# Shaping an antibody Fv against a DUF302 protein

The surface covered by this antibody Fv combines the face of a helix, a neighbouring strand and the C-terminal end of the target, a bacterial DUF302 domain-containing protein. All structures and outcomes here come from computation, and none from experiment.

Target: MNQLYVREAQGSVDVTGLRLEAAVQAHKFGVIGVIDLKGKMAEKGVAFDNECRIFEVCNPVRAKQVLTKDMRIATALPCRIAVYEEGGKVKVATLLPTETLRLFAVPELEPVAQEIETEIKAMIDEATRG

Starting design: VH: EVQLQESGPSLVKPSQTLSLTCSVTGDFMGPSLISWIRKFPGNKLEYMGYISSLGRIYYHPSLKSRISITRDTSKNQYYLQLNSVTTEDTATYYCARAFFEYWGQGTSVTVSS VL: DIVLTQSPATLSVTPGDSVSLSCRASQSVGNNLHWYQQKSHESPRLLIKYARTLGSGIPSRFSGSGSGTDFTLSINSVETEDFGMYFCQQVYDVSLTFGGGTKLEIK

The predicted pose of the binder on its target:
Amino acid sequence: MNQLYVREAQGSVDVTGLRLEAAVQAHKFGVIGVIDLKGKMAEKGVAFDNECRIFEVCNPVRAKQVLTKDMRIATALPCRIAVYEEGGKVKVATLLPTETLRLFAVPELEPVAQEIETEIKAMIDEATRG
Amino acid sequence: EVQLQESGPSLVKPSQTLSLTCSVTGDFMGPSLISWIRKFPGNKLEYMGYISSLGRIYYHPSLKSRISITRDTSKNQYYLQLNSVTTEDTATYYCARAFFEYWGQGTSVTVSS
Amino acid sequence: DIVLTQSPATLSVTPGDSVSLSCRASQSVGNNLHWYQQKSHESPRLLIKYARTLGSGIPSRFSGSGSGTDFTLSINSVETEDFGMYFCQQVYDVSLTFGGGTKLEIK
Repeated sequence: MNQLYVREAQGSVDVTGLRLEAAVQAHKFGVIGVIDLKGKMAEKGVAFDNECRIFEVCNPVRAKQVLTKDMRIATALPCRIAVYEEGGKVKVATLLPTETLRLFAVPELEPVAQEIETEIKAMIDEATRG
Repeated sequence: EVQLQESGPSLVKPSQTLSLTCSVTGDFMGPSLISWIRKFPGNKLEYMGYISSLGRIYYHPSLKSRISITRDTSKNQYYLQLNSVTTEDTATYYCARAFFEYWGQGTSVTVSS
Repeated sequence: DIVLTQSPATLSVTPGDSVSLSCRASQSVGNNLHWYQQKSHESPRLLIKYARTLGSGIPSRFSGSGSGTDFTLSINSVETEDFGMYFCQQVYDVSLTFGGGTKLEIK
């Protein structure tokens, strides 16, 4: 039904990003990349009004668990959390890990996917709650 | 347990560069988001800037011409440099982690001839 | 930059009193305001997050209220360990500005 987890943030994209980085590390994940889409488009002469940043987050133990079962899952890694402006609001969203991993039809990974999903939702909640 | 410890000289002469180190204890996935804050005589706090997990830097505009924040990820150490100091840079300097949840104990720096 | 004005600058009280400390922002910050306590010779301690959420391990005699531009830190029945400095901080934009502080001292 709904493959996304979406929450409204209380502050700017910049500060929400800082909160998210702190939450990711508190959950023993690392931030391994941040993609500033508005900035990247501007570098190429494409104007875009809304801030949009993609945080790539990873836990190596979790990555090993899923890749050991099916290396094709690398196409869905790392987990990505977007912080963006929409309708005058700041939002934080992710594709649900349980939905993403289901695409590979490896049902024994469902418990791992649910654990990852629980942690990612908690990170987003910590980054957005007032 | 996470610990932060600031270190550096307690006395710096005017016009010199103040250099401080924040040593972070803990085994994290990658470098930390570290903020630098100072407290002046008279108990006024000033946010100085940050370095993010992937090295994005923010400097408060009032300091932008003089401040440098860097790190050595292999040592889990974070550095603050403040150039061309004056007596008005006399303060206790702190580093903080996890969006101000954890603070170092602070290091006092006096700028005097 | 967003300026935070704290009042009063100093508040003298007897243990057992209840007090309120004010922080006023130069523009709306929503609920993006933190409160810190700093005792003599200690580092700042996060008391209140996002206007009203207690920080980890903070006693329930502390509470926060307000939104937008006007914020209050309340201490119900001040204890002797509560004396020290109190600061507000806006966490709305990256300048992350602090207020000038309120000194809570024994009368």

Numbering runs sequentially along each chain. Binder residues are marked VH or VL, and unmarked residues belong to the target. Each variant is made from, and compared with, the working design, the best one so far.

## VH L33V/F99Q

The VH L33V/F99Q variant is predicted to engage the target much less strongly than the starting design. Originally, VH Leu33 rests on Leu18, and VH Phe99 covers Val15, Leu18 and Arg19. The variant yields no reliable pose, so its contacts cannot be read. Shortening one hydrophobic side chain and making the other polar plausibly leaves the helix poorly covered.

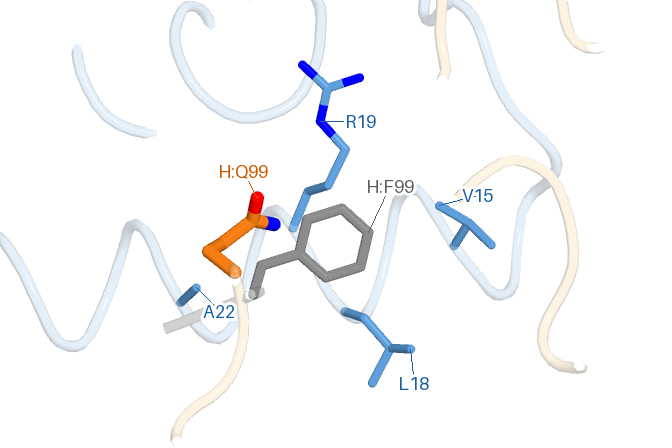
VH F99Q is shown near Val15, Leu18, Arg19 and Ala22, with the old side chain gray, the new one orange and target residues blue. The close-ups each come from a single predicted structure, whose polar contacts are dashed; a bond that most other predictions lack is treated as absent in the text.

## VH M29F/S52G

In the model, VH M29F/S52G seems to bind less strongly than the working design. Like the methionine, VH Phe29 lies against the target's Phe29 and Pro60, but its backbone hydrogen bond to Gln25 is gone. VH Gly30 and VH Arg97 also lose their bonds to Gln25, which may explain the decline. VH position 52 only grazes Glu21 in either form.

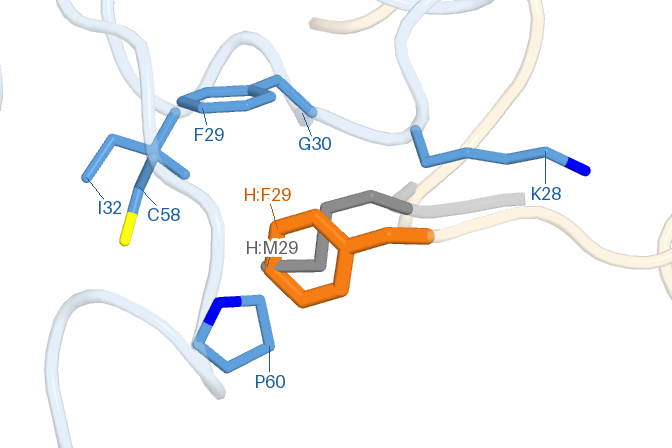
VH M29F is shown with the target's Lys28, Phe29, Gly30 and Pro60.

## VH M29F/VL Y92L

VH M29F/VL Y92L appears inconsequential for predicted binding. VH Phe29 now rests on Lys28, giving up the methionine's contacts. VL Leu92 touches Gly11 and keeps the tyrosine's hydrogen bonds to Ser12, which use the binder's backbone and so need no particular side chain. The starting design stays in place.

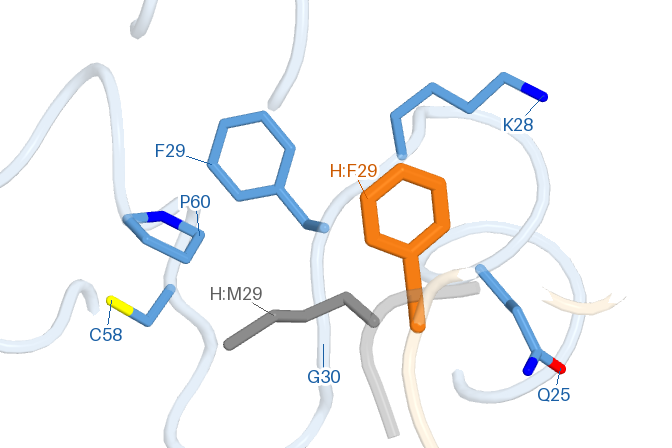
VH M29F is shown with the target's Gln25, Lys28, Phe29 and Pro60.

## VH S53N/A98W

The model estimates that VH S53N/A98W diminishes binding. VH Ser53 hydrogen-bonds to Glu21 through both backbone and side chain, whereas asparagine makes neither bond. VH Trp98 reaches Leu18, where alanine only brushed Ala22, but VH Leu54 loses Ile32 and Gly33. The added bulk may unseat the neighbouring contacts.

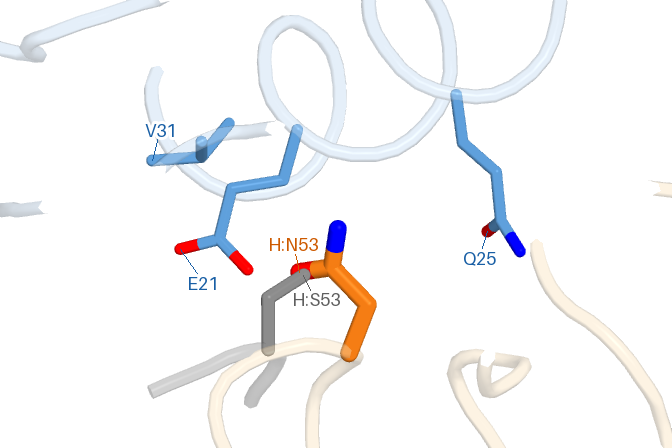
VH S53N is shown with Glu21, Gln25 and Val31.

## VH G30F/VL N32F

On this prediction, VH G30F/VL N32F would make binding stronger. VH Gly30 offered a backbone hydrogen bond to Gln25, while the phenylalanine lies on the target's Gly30, Ile32 and Pro60. VL Asn32 contacted only Gln10, including a hydrogen bond to its backbone. VL Phe32 spans Gln10, Arg19 and Ala127 through Gly130.

The pose shifts, and VL Asn31 gains a hydrogen bond to the Arg129 backbone. Broad aromatic packing seems to outweigh the lost polar bonds, though neither ring can be credited alone. This becomes the working design.

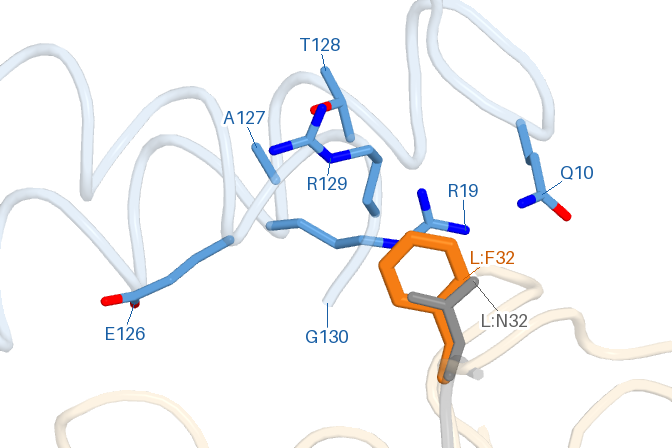
VL N32F is shown with Gln10, Arg19 and Ala127 through Gly130, with the old binder laid onto the new pose.

## VH F28L/VL Y92L

Variant VH F28L/VL Y92L is predicted to preserve affinity. VH position 28 has no stable target contact either way. VL Leu92 keeps Gln10 but loses the tyrosine's Gly11 contact and backbone hydrogen bond to Arg19. New packing of VL Tyr50 on Arg19 may compensate. Neither mutation is retained.

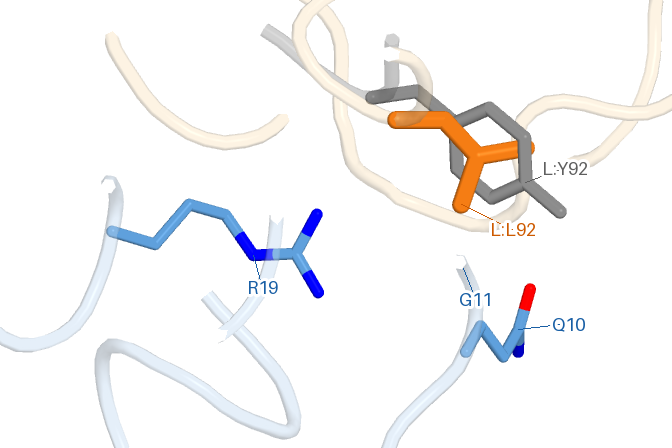
VL Y92L is shown with Gln10, Gly11 and Arg19.

## VH M29F/VL V94L

The VH M29F/VL V94L variant engages the target more strongly than the working design in the model. VH Phe29 keeps the methionine's Pro60 contact and adds Val61. VL Val94 reached only Val15, and the longer leucine also reaches Leu18. Earlier variants containing VH M29F brought no gain, which hints at the leucine, but they preceded the pose shift. Both mutations carry forward.

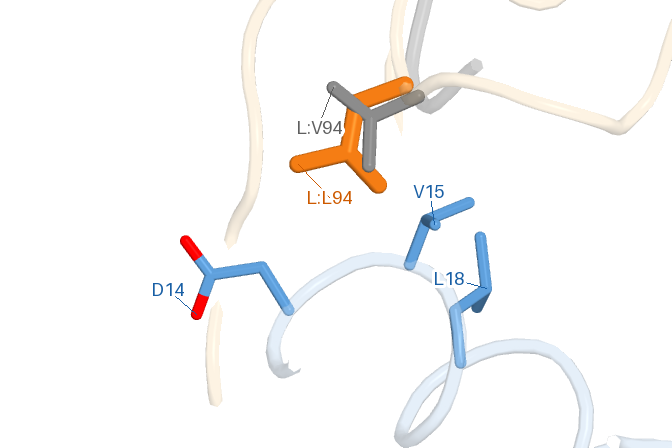
VL V94L is shown with Asp14, Val15 and Leu18.

## VH L54Q/VL Y92L

VH L54Q/VL Y92L seems, by prediction, to bind about as strongly as the working design. VH Gln54 preserves the leucine's packing on Val31, Ile32 and Gly33, adds Val34, and hydrogen-bonds to the Val31 backbone. However, VL Leu92 again loses Gly11 and the Arg19 bond, and VL Leu94 slips off Leu18. Gains and losses may cancel, and the working design stands.

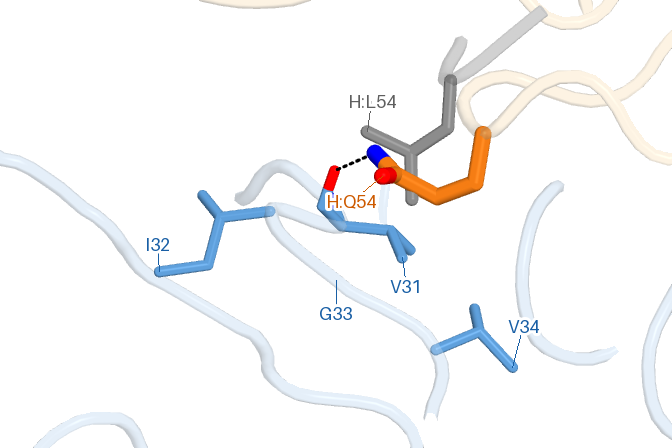
VH L54Q is shown with Val31, Ile32, Gly33 and Val34.

## VH L54Q/F99L

VH L54Q/F99L appears beneficial to predicted binding. VH Gln54 again bonds to the Val31 backbone while lying on Ile32 and Gly33, as an amide can beside a strand edge. VH Leu99 covers the same residues as the phenylalanine: Leu18, Arg19 and Ala22.

Nearby, VH Leu33 gains Glu21, VH Ala98 gains Ala22, and VH Arg56 forms a salt bridge with Asp14. The smaller leucine may let the helix settle closer, although its effect is not isolated. Both mutations join the working design.

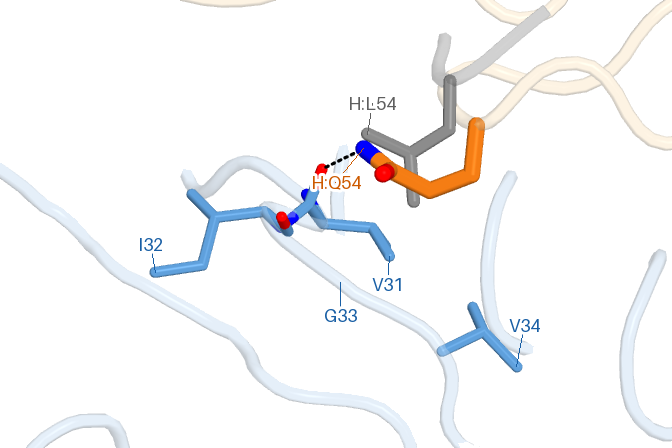
VH L54Q is shown beside the target segment from Val31 to Val34.

## VH P31L/VL L94S

The model estimates that VH P31L/VL L94S weakens binding. VH position 31 only skims Gln25 as proline or leucine. VL Leu94 covered Asp14, Val15 and Leu18, but serine scarcely reaches Val15. Uncovering this largely hydrophobic patch is a likely cost, and VH Leu33 also loses its backbone bond to Gln25.

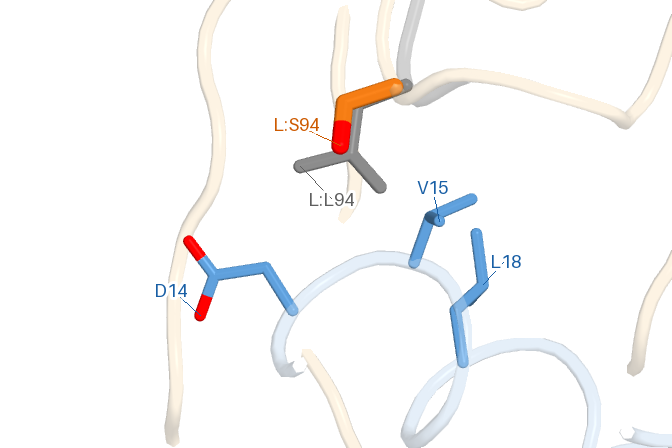
VL L94S is shown with Asp14, Val15 and Leu18.

## VH S52G/R56G

On this prediction, VH S52G/R56G would leave binding about the same. VH position 52 remains at the fringe of Glu21. Removing VH Arg56 sacrifices the Asp14 salt bridge but also removes a positive charge close to Arg53, so attraction and repulsion may have been offsetting each other. VH Ser53 gains a bond to the Val31 backbone. The working design is unchanged.

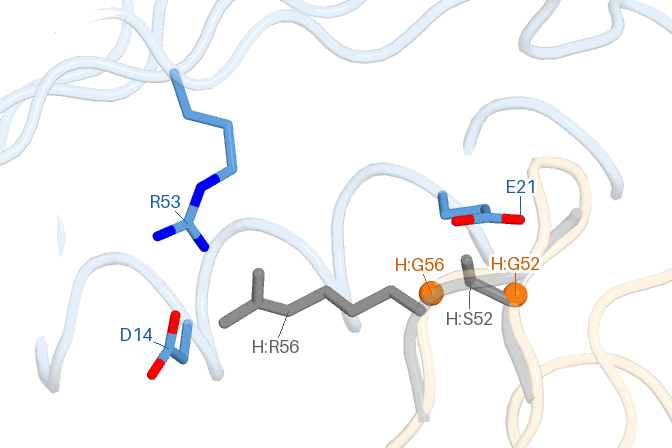
VH R56G and VH S52G are shown with Asp14, Glu21 and Arg53.

## VL F32E/Y50F

Variant VL F32E/Y50F is predicted to lower affinity sharply. VL Glu32 keeps Gln10 and forms a salt bridge with Arg19, but abandons the ring's contacts from Ala127 to Gly130. VL Phe50 adds Arg19 and Arg129 to the tyrosine's Gly130 contact, while VL Asn31 and VL Tyr92 lose hydrogen bonds. A charge pair apparently cannot make up for these losses.

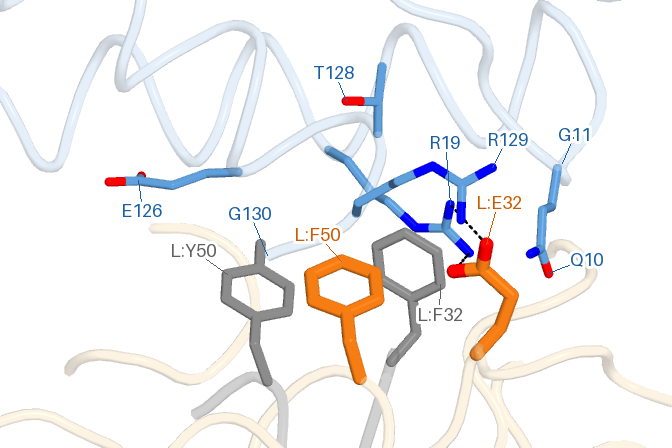
VL F32E and VL Y50F are shown with Gln10, Arg19, Thr128, Arg129 and Gly130.

## VL F32L/L94V

The VL F32L/L94V variant is expected to engage the target less strongly than the working design. VL Leu32 retains only Arg19 from the ring's wide footprint, and VL Val94 keeps Asp14 and Val15 but falls short of Leu18. Both replacements are hydrophobic, which suggests that reach and shape matter too.

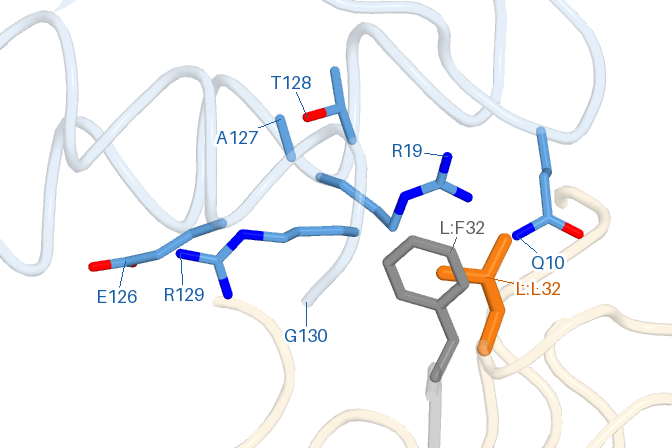
VL F32L is shown with Gln10, Arg19 and Ala127 through Gly130.

## VH L99W/VL V91D

In the model, VH L99W/VL V91D seems to bind far less strongly than the working design. VH Trp99 keeps the leucine's Leu18 and Ala22 contacts but loses Arg19. VL Asp91 makes a salt bridge with Arg19 in place of the valine's backbone hydrogen bond. VL Phe32 loses Ala127 and Thr128, and the Asp14 salt bridge breaks. Extra bulk and a partly buried charge could both be disruptive.

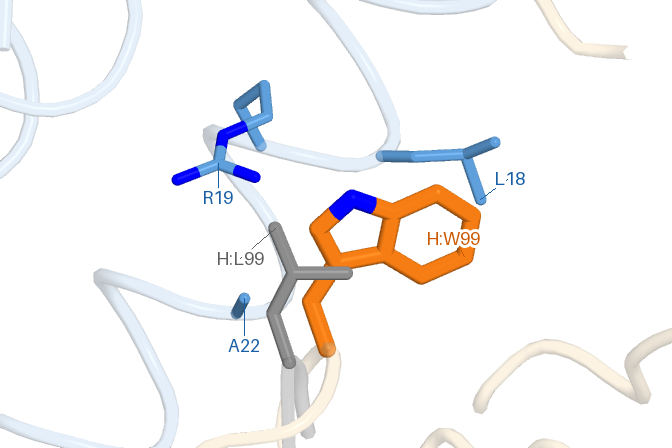
VH L99W is shown with Leu18, Arg19 and Ala22.

## VH L99W/VL N31S

VH L99W/VL N31S appears detrimental to predicted binding. Tryptophan keeps all of the leucine's partners here, yet VH Ala98 loses Ala22 and VL Leu96 loses Leu18, as though the large ring holds the helix away. The shorter VL Ser31 also lacks the asparagine's hydrogen bond to the Arg129 backbone. Either change could be responsible.

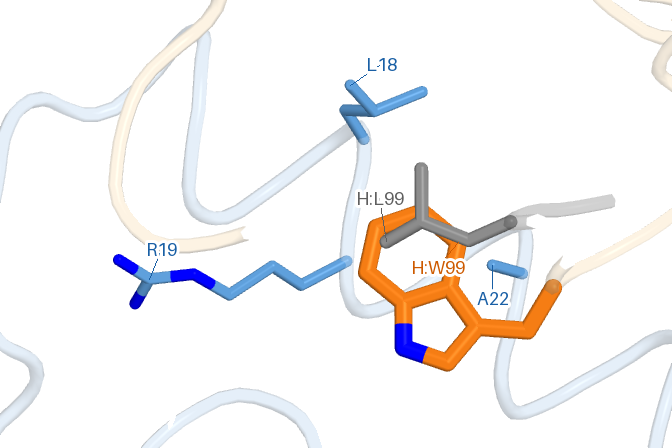
VH L99W is shown against the helix residues Leu18, Arg19 and Ala22.

## The final design

The best design combines VH M29F/G30F/L54Q/F99L with VL N32F/V94L. It is predicted to bind far better than the starting design, with a confidently modelled interface.

Final design: VH: EVQLQESGPSLVKPSQTLSLTCSVTGDFFFPSLISWIRKFPGNKLEYMGYISSQGRIYYHPSLKSRISITRDTSKNQYYLQLNSVTTEDTATYYCARALFEYWGQGTSVTVSS VL: DIVLTQSPATLSVTPGDSVSLSCRASQSVGNFLHWYQQKSHESPRLLIKYARTLGSGIPSRFSGSGSGTDFTLSINSVETEDFGMYFCQQVYDLSLTFGGGTKLEIK

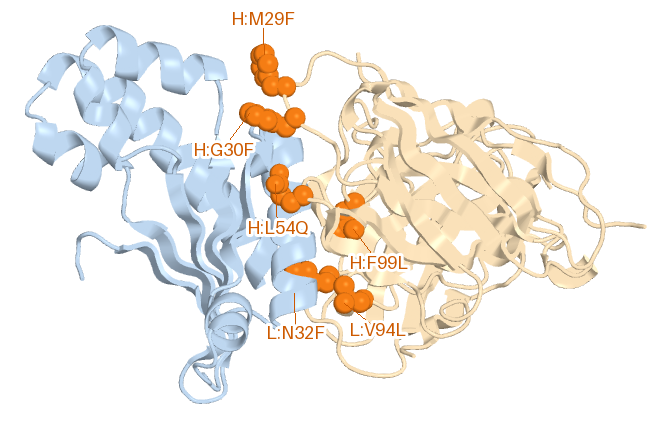
The whole final complex shows the target in pale blue, the binder in pale orange and the side chains that differ from the start as orange spheres.

## What this target wants

The predictions favor medium-sized hydrophobic side chains along the helix, with leucines at VH 33, VH 99 and VL 94 converging on Leu18. On the flanks they favor aromatic rings: VH Phe30 on Ile32 and Pro60, beside VH Phe29, and VL Phe32 between Gln10, Arg19 and the C-terminus. The favored polar contacts are VH Ser53 with Glu21, VH Gln54 with the Val31 backbone, and VL Asn31 with the Arg129 backbone.

Because the mutations come in pairs, individual preferences remain inferences. VH 28, VH 56 and VL 92 appear tolerant of the replacements tried. The predictions argue against tryptophan at VH 98 or 99, glutamine at VH 99, smaller side chains at VL 32 or 94, and acidic residues at VL 32 or 91, even when these pair with Arg19.